How does a small protein hold on to a site that mixes exposed backbone, greasy side chains and charges? Each polar group it covers gives up water and needs a partner in return, while nonpolar surfaces must fit closely. Our target is a DUF4240 domain-containing protein from Thermoactinomycetaceae, and our binder is a 73-residue minibinder.

Target: MLAEWLITEYEQNGHLAAEGEVYLPVSAIHEFVKDCVDLNIAIIGLDYVLKQDENFYIRLNSLDCSEILASFTDWNSLVEYCNHIVLSNIEGEQTSENMEYFIPIMIEEFNWRISHLL

Starting binder: MITIADILNELRSMLFRGEYSPIEVKDLLKQIQELLESGEEDITDEQREEIDDLMEQFEEQNPNIIFDFKLPQ

Modelled complex:
């Protein structure tokens, strides 16, 4: 999957958690969103992780855009909308001083078309 | 219709298998919080105790991971 490859490009600046999950630094969000747009990948959700001392706090607050996916008939429009919502959500969350990492939930055009056939 | 009991069953299943991501656990905890906030369901004293015990076990299986979840009083 192209999305999985993109995540590996950010691993060096992130945190590789147990089970192979990668926490991406919040400072990389704008670059990451731009890469997703360039690669035609939609970010449909974000989870947030706060690092404090040696602990990672999994925040309950998260972004989930999955319910609006059926409203789109054009993939490029879906990508633009979802990734815009991602940036708006991050801007609202940046009022918290100790947010360090995010975990993106991504889909690619093939997966979206299969889920919405018929 | 998802109930708190259904969610607890899934949390127990995850813990038994030992194969899950912390985000999956967080998503289920968020569903519990939403059910309680909506008023659709109340939590029993027994269920509250079980959630606390499950959370301790999840954190034991995931060193240095803390779930930012608290049950309402």
């Amino acid at each position: 999957m192209l999305a999985e490859w993109l995540i590996t490009e950010y691993e060096q600046n992130g945190h590789l958690a147990a089970e192979g999950e990668v926490y991406l630094p919040v400072s990389a969000i704008h670059e990451f969103v731009k890469d997703c747009v360039d690669l035609n990948i939609a970010i449909i959700g974000l989870d947030y992780v706060l690092k404090q001392d040696e602990n990672f706090y999994i925040r309950l607050n998260s972004l989930d855009c999955s319910e609006i996916l059926a409203s789109f008939t054009d993939w490029n429009s879906l990508v633009e909308y979802c990734n815009h919502i991602v940036l708006s959500n991050i801007e609202g969350e940046q009022t918290s001083e100790n947010m360090e990492y995010f975990i993106p939930i991504m889909i690619e055009e093939f997966n979206w078309r299969i889920s919405h056939l018929l | 219709m998802i109930t708190i009991a259904d969610i607890l069953n899934e949390l127990r299943s995850m813990l038994f298998r030992g194969e899950y991501s912390p985000i999956e656990v967080k998503d289920l905890l968020k569903q519990i919080q939403e059910l309680l906030e909506s008023g659709e369901e109340d939590i029993t004293d027994e269920q509250r105790e079980e959630i606390d015990d499950l959370m301790e076990q999840f954190e034991e299986q995931n060193p240095n991971i803390i779930f930012d979840f608290k049950l309402p009083q």

The binder lays its second helix and a short strand against the target. However plausible they look, all structures and binding effects here are computed, not measured. Each round compares one binder mutation with the parent, the best design so far.

## Round 1: K26Y

K26, on the second helix, forms a salt bridge with target D47 and lies against I58, R59 and L60. Before ordering K26Y, should we expect it to hurt binding?

Prediction: Yes, binding suffers badly. No reliable bound arrangement emerges. Tyrosine probably fails to replace the positive charge, and its ring may crowd the site.

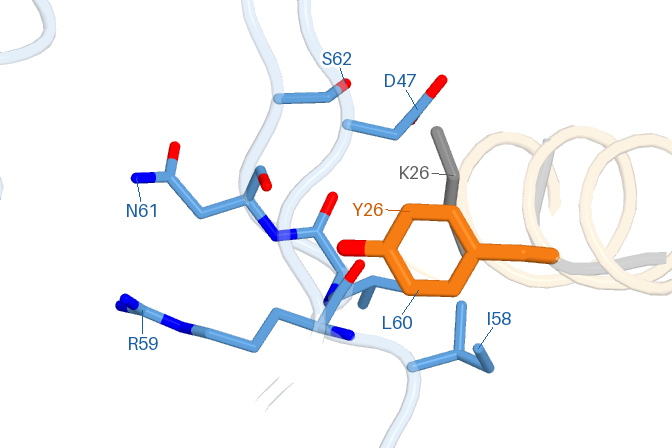
K26Y laid onto the parent's pose near target D47 and I58 to S62, with the old side chain gray, the new one orange and target residues blue. Each close-up shows one of several predicted models, with close polar atoms joined by dashes; the text goes by what most predictions agree on, which may be fewer bonds.

## Round 2: I23V

Earlier in that helix, I23 rests on target D47 and I103. Is I23V an upgrade?

Prediction: No, more of a sidegrade. Valine keeps D47 and trades I103 for target E21, so a slightly smaller branched side chain seems sufficient.

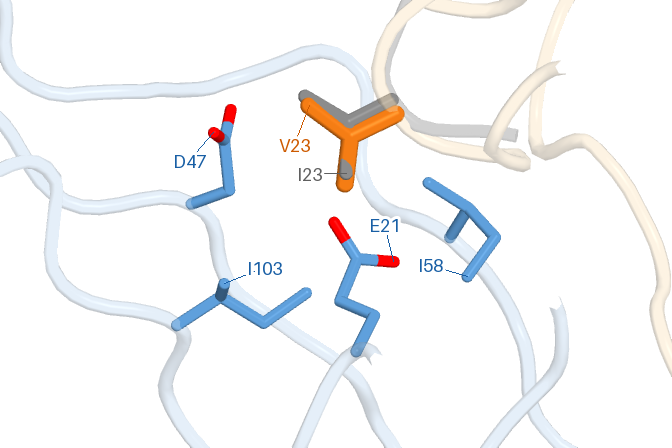
I23V with target E21, D47, I58 and I103.

## Round 3: P22A

Helix residue P22 sits against target I58. Should we worry that P22A might wreck binding?

Prediction: No, it seems to leave binding alone. Alanine also reaches I58, suggesting that the proline ring is dispensable.

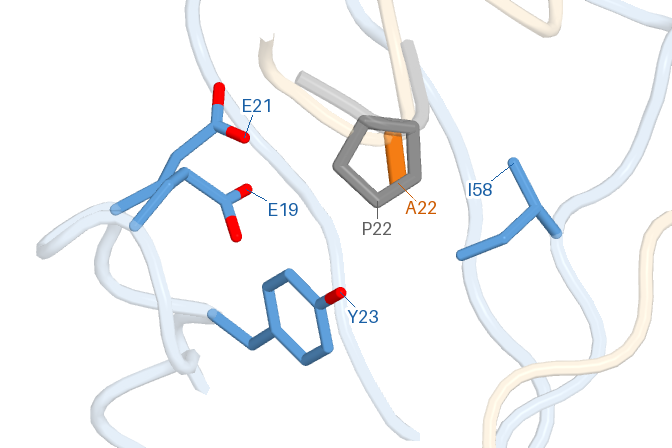
P22A with target E19, E21, Y23 and I58.

## Round 4: K26Q

Return to K26, paired with target D47 and stretched across I58 to L60. Does K26Q help or harm?

Prediction: It harms, severely. The model finds no convincing way to dock this variant. Glutamine is flexible and polar but neutral, which points to lost charge more than to bulk.

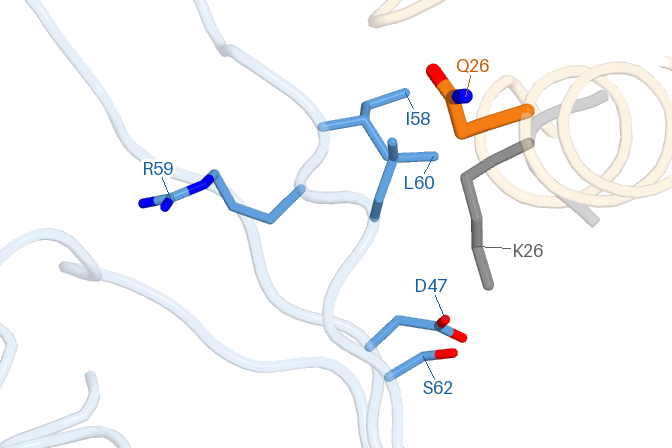
K26Q with target D47, I58, R59, L60 and S62.

## Round 5: N64G

Loop residue N64 touches target E54 and hydrogen bonds to its backbone and to N55. It also pairs with F56, backbone to backbone. Would ordering N64G cost us binding?

Prediction: No, it is essentially neutral. Only the F56 bond remains, so the other contacts apparently add little, perhaps because water serves those groups equally well.

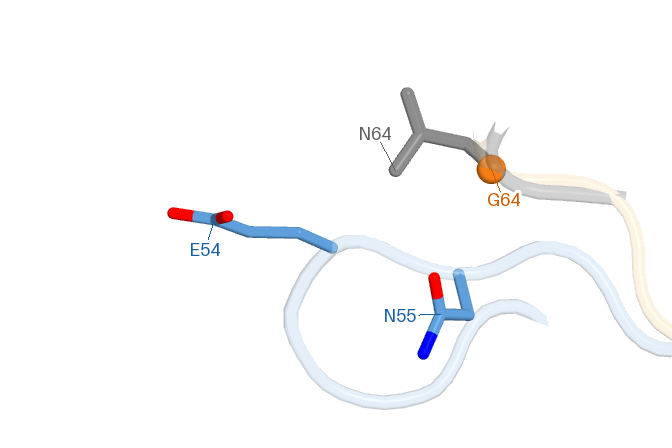
N64G with target E54 and N55.

## Round 6: F69M

F69, in the loop after the strand, leans on target L60. Is F69M an improvement?

Prediction: No, a downgrade. Methionine only grazes L60. The broad, rigid ring probably covers that leucine better than a flexible chain can.

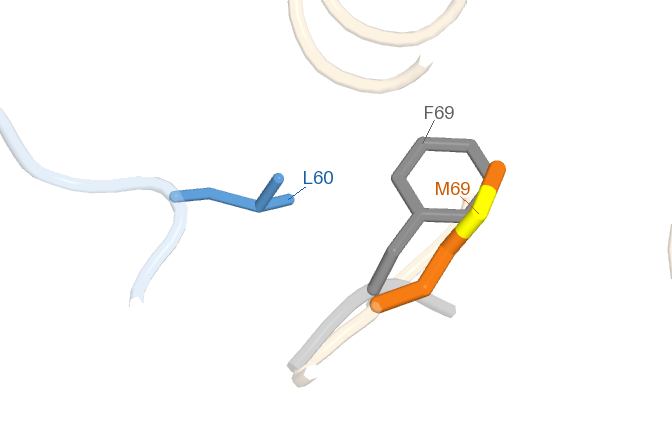
F69M with target L60.

## Round 7: I65D

Strand residue I65 nestles against target F56 and I58. Is I65D cause for concern?

Prediction: Yes, binding is predicted to worsen sharply. Aspartate keeps I58 but loses F56, and new contacts from binder S21 and I23 to target E21 do not compensate. Placing a charge against nonpolar side chains is the likely cost.

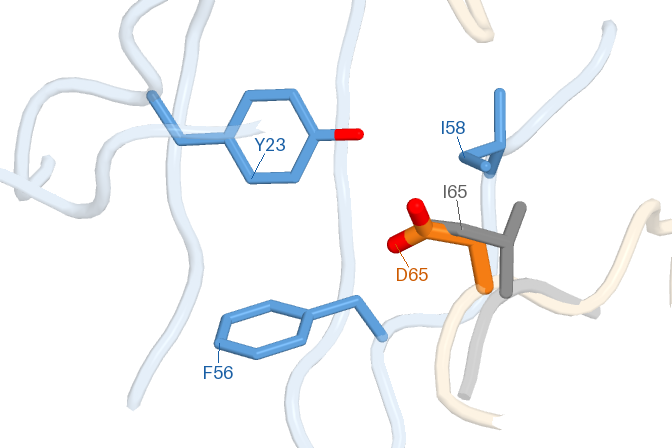
I65D with target Y23, F56 and I58.

## Round 8: K26I

K26 offers both a charge for target D47 and a carbon chain for I58, R59 and L60. Plainly, does K26I help or harm?

Prediction: It harms, though less than tyrosine or glutamine. Isoleucine keeps the three packing contacts, and binder K30 gains a hydrogen bond to the target S62 backbone, but the salt bridge is gone. Nonpolar packing seems to do only part of lysine's job.

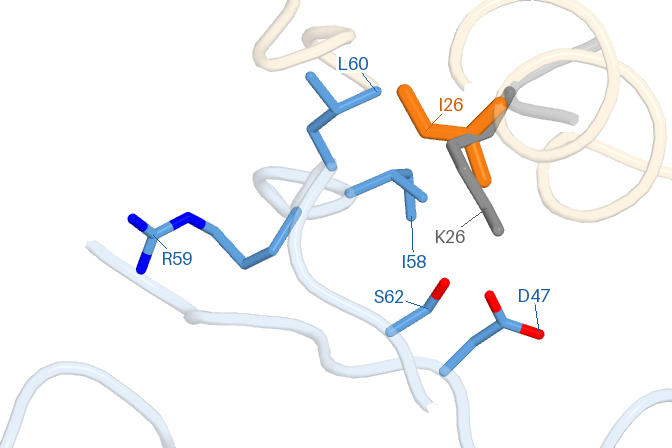
K26I with target D47, I58, R59, L60 and S62.

## Round 9: N64S

The parent's N64 hydrogen bonds to target E54, N55 and F56. Before N64S goes on order, does it hurt?

Prediction: No, binding hardly changes. Like glycine, serine retains just the backbone bond to F56, which may be all this position needs.

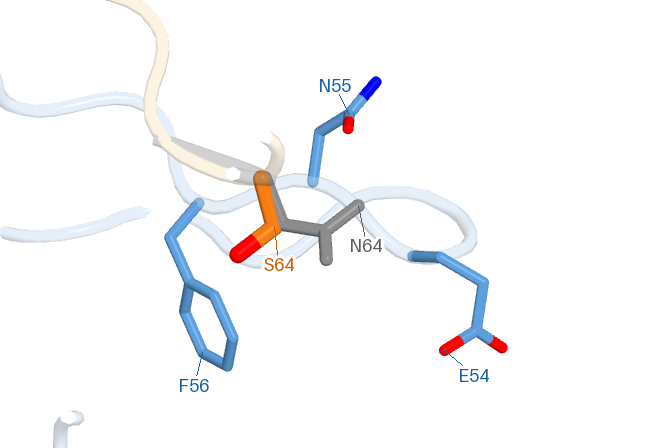
N64S with target E54, N55 and F56.

## Round 10: D68N

Just past the strand, D68 makes a backbone hydrogen bond with target I58. Is D68N an upgrade?

Prediction: No, a steep downgrade, with no dependable bound structure. The contacts do not explain this, since asparagine has the same backbone. The negative charge may matter, with target R59 nearby.

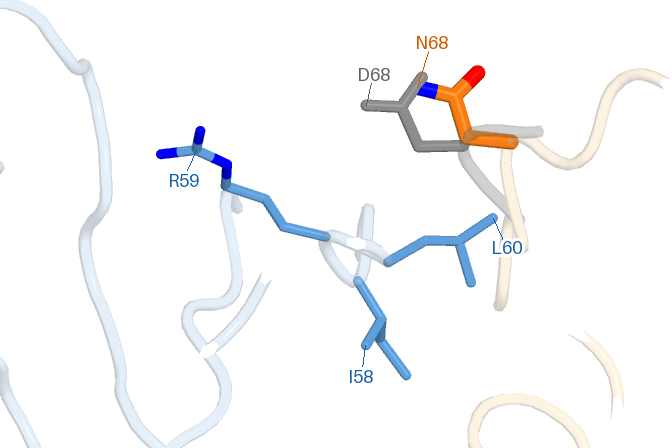
D68N with target I58, R59 and L60.

## Round 11: K30A

Helix residue K30 hydrogen bonds to target S62. Should K30A worry us?

Prediction: No, binding looks much the same. Alanine loses the bond and merely brushes L60. Unlike K26, this lysine has no salt bridge to give up, which may explain the tolerance.

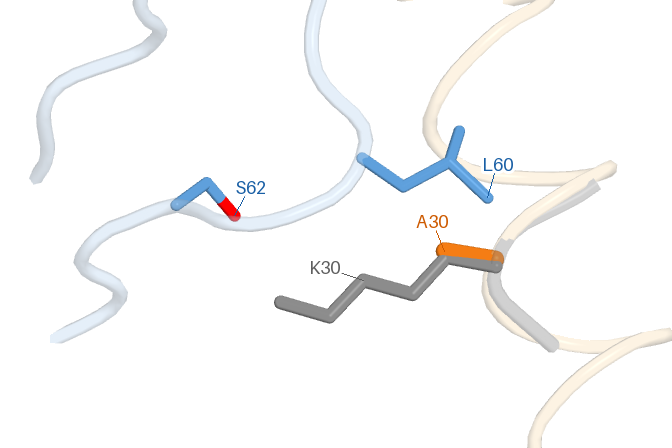
K30A with target L60 and S62.

## Round 12: D68E

D68 meets the target through its backbone bond to I58. Does D68E help or harm?

Prediction: It helps. Glutamate keeps that bond, lies along R59, forms a salt bridge with it and hydrogen bonds to the L60 backbone, although binder N64 loses its bond to target E54. One extra methylene apparently brings the charge within reach. D68E is carried forward into the parent.

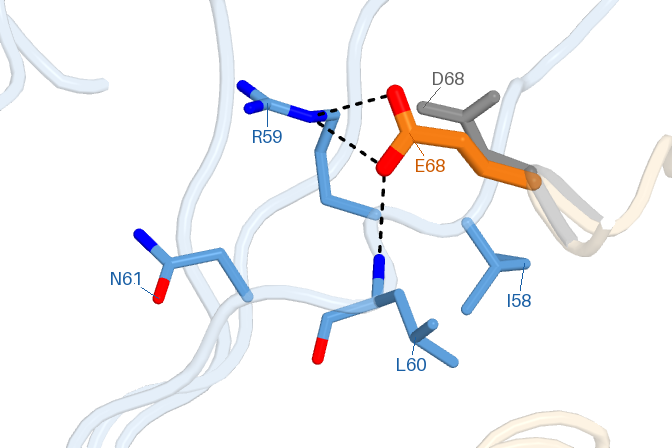
D68E with target I58, R59, L60 and N61.

## Round 13: I66Y

Strand residue I66 rests on target N55 and Y57 while its backbone pairs with F56 and I58. If we order I66Y, does binding suffer?

Prediction: No, it is about neutral. Tyrosine preserves all these contacts, and binder I23 picks up target E21 and I58. There seems to be room for a ring but no reward for it.

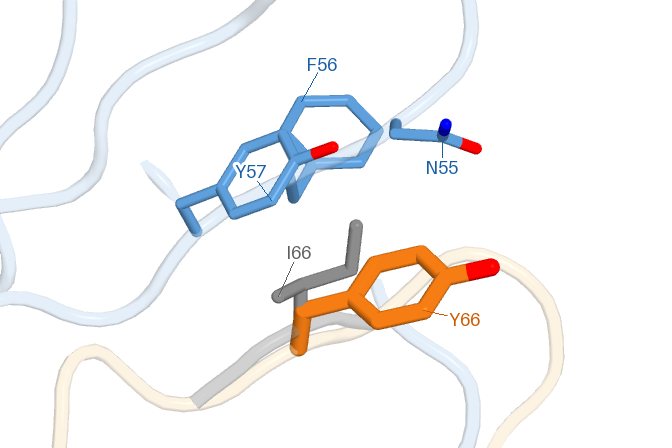
I66Y with target N55, F56 and Y57.

## Round 14: E19K

The binder's E19 sits in a loop with no lasting target contact. Is E19K a step up?

Prediction: No, a step sideways. Lysine touches the target's own E19 but forms no salt bridge, which may be why reversing the charge gains nothing.

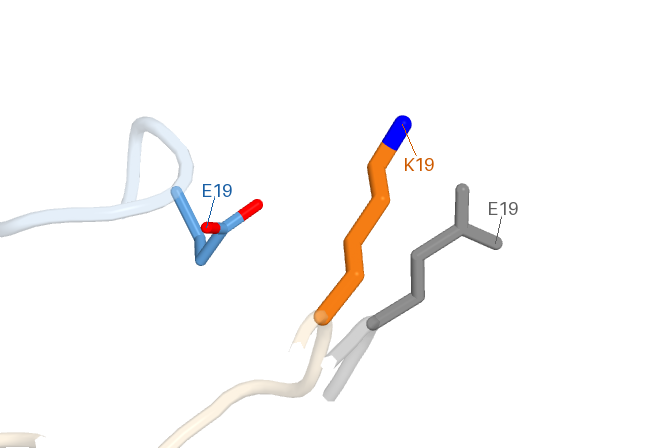
Binder mutation E19K with target E19.

## Round 15: S21A

Binder S21, in the loop before the second helix, only skims target E21. Should we fear for binding with S21A?

Prediction: No, it should enhance it. Binder A21, P22 and I23 all settle against target E21, and the I23 backbone hydrogen bonds to it. Binder P22 lets go of target I58, and K30 of S62. Removing the hydroxyl may let the start of the helix sit closer to the glutamate. S21A joins D68E in the parent.

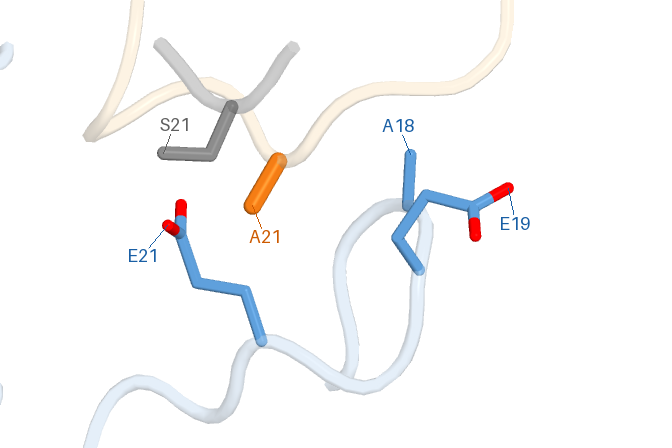
S21A with target A18, E19 and E21.

## Round 16: N64I

In this parent, N64 again bonds to the target E54 backbone, as well as to N55 and F56. Does N64I help or harm?

Prediction: Neither, really. Isoleucine keeps the F56 backbone bond and exchanges the polar contacts for packing on F56. Side-chain identity still seems to matter little here.

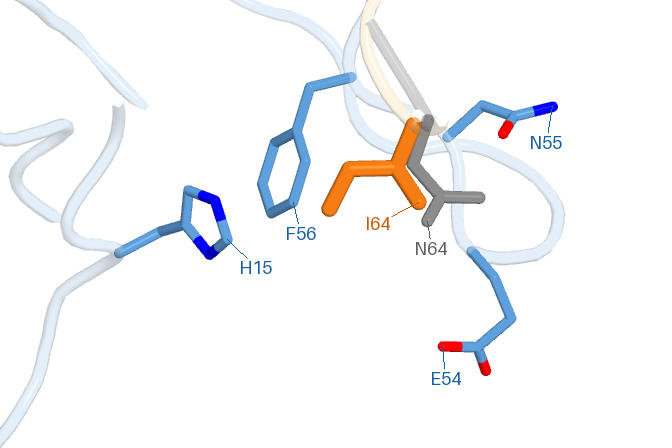
N64I with target H15, E54, N55 and F56.

## Round 17: N64G

N64 holds its bonds to target E54, N55 and F56. With S21A and D68E in place, would ordering N64G hurt?

Prediction: No, it is essentially neutral. Glycine keeps only the F56 backbone bond, as before, and the parent stands.

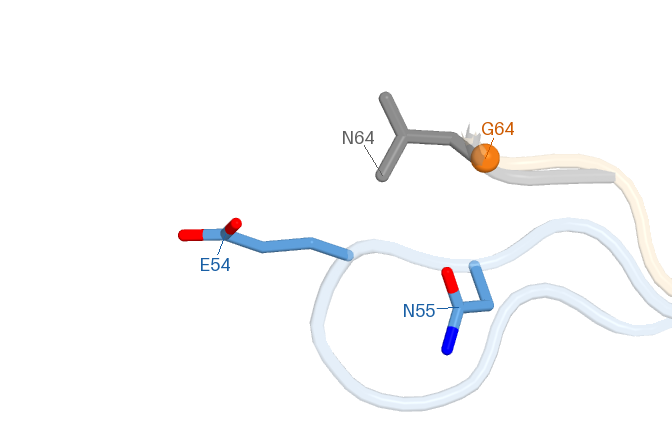
N64G with target E54 and N55.

## What the target asks for

The best design carries S21A and D68E. It is predicted to bind better than the starting binder, and its interface is modelled with confidence.

Final binder: MITIADILNELRSMLFRGEYAPIEVKDLLKQIQELLESGEEDITDEQREEIDDLMEQFEEQNPNIIFEFKLPQ

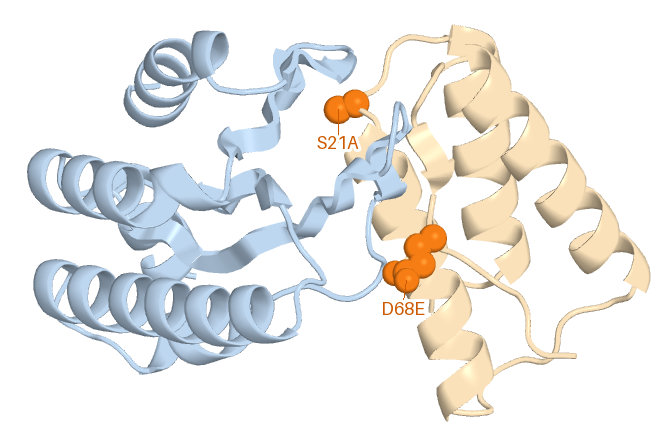
The final complex, with the target pale blue, the binder pale orange and the side chains that differ from the start as orange spheres.

The predictions favor a binder whose backbone at 64, 66 and 68 pairs with target F56 and I58, supported by two salt bridges. One comes from lysine at 26 to target D47, the other from glutamate at 68 to target R59. They also favor nonpolar cover, with isoleucine at 65 and the untested F67 against target I58, and phenylalanine at 69 against L60. Alanine at 21 suits the approach to target E21.

Binder positions 19, 22, 23, 30, 64 and 66 tolerate the replacements tried, with no clear predicted gain. The changes to avoid are removing the charge at 26 or 68, putting aspartate at 65, and trading the ring at 69 for methionine.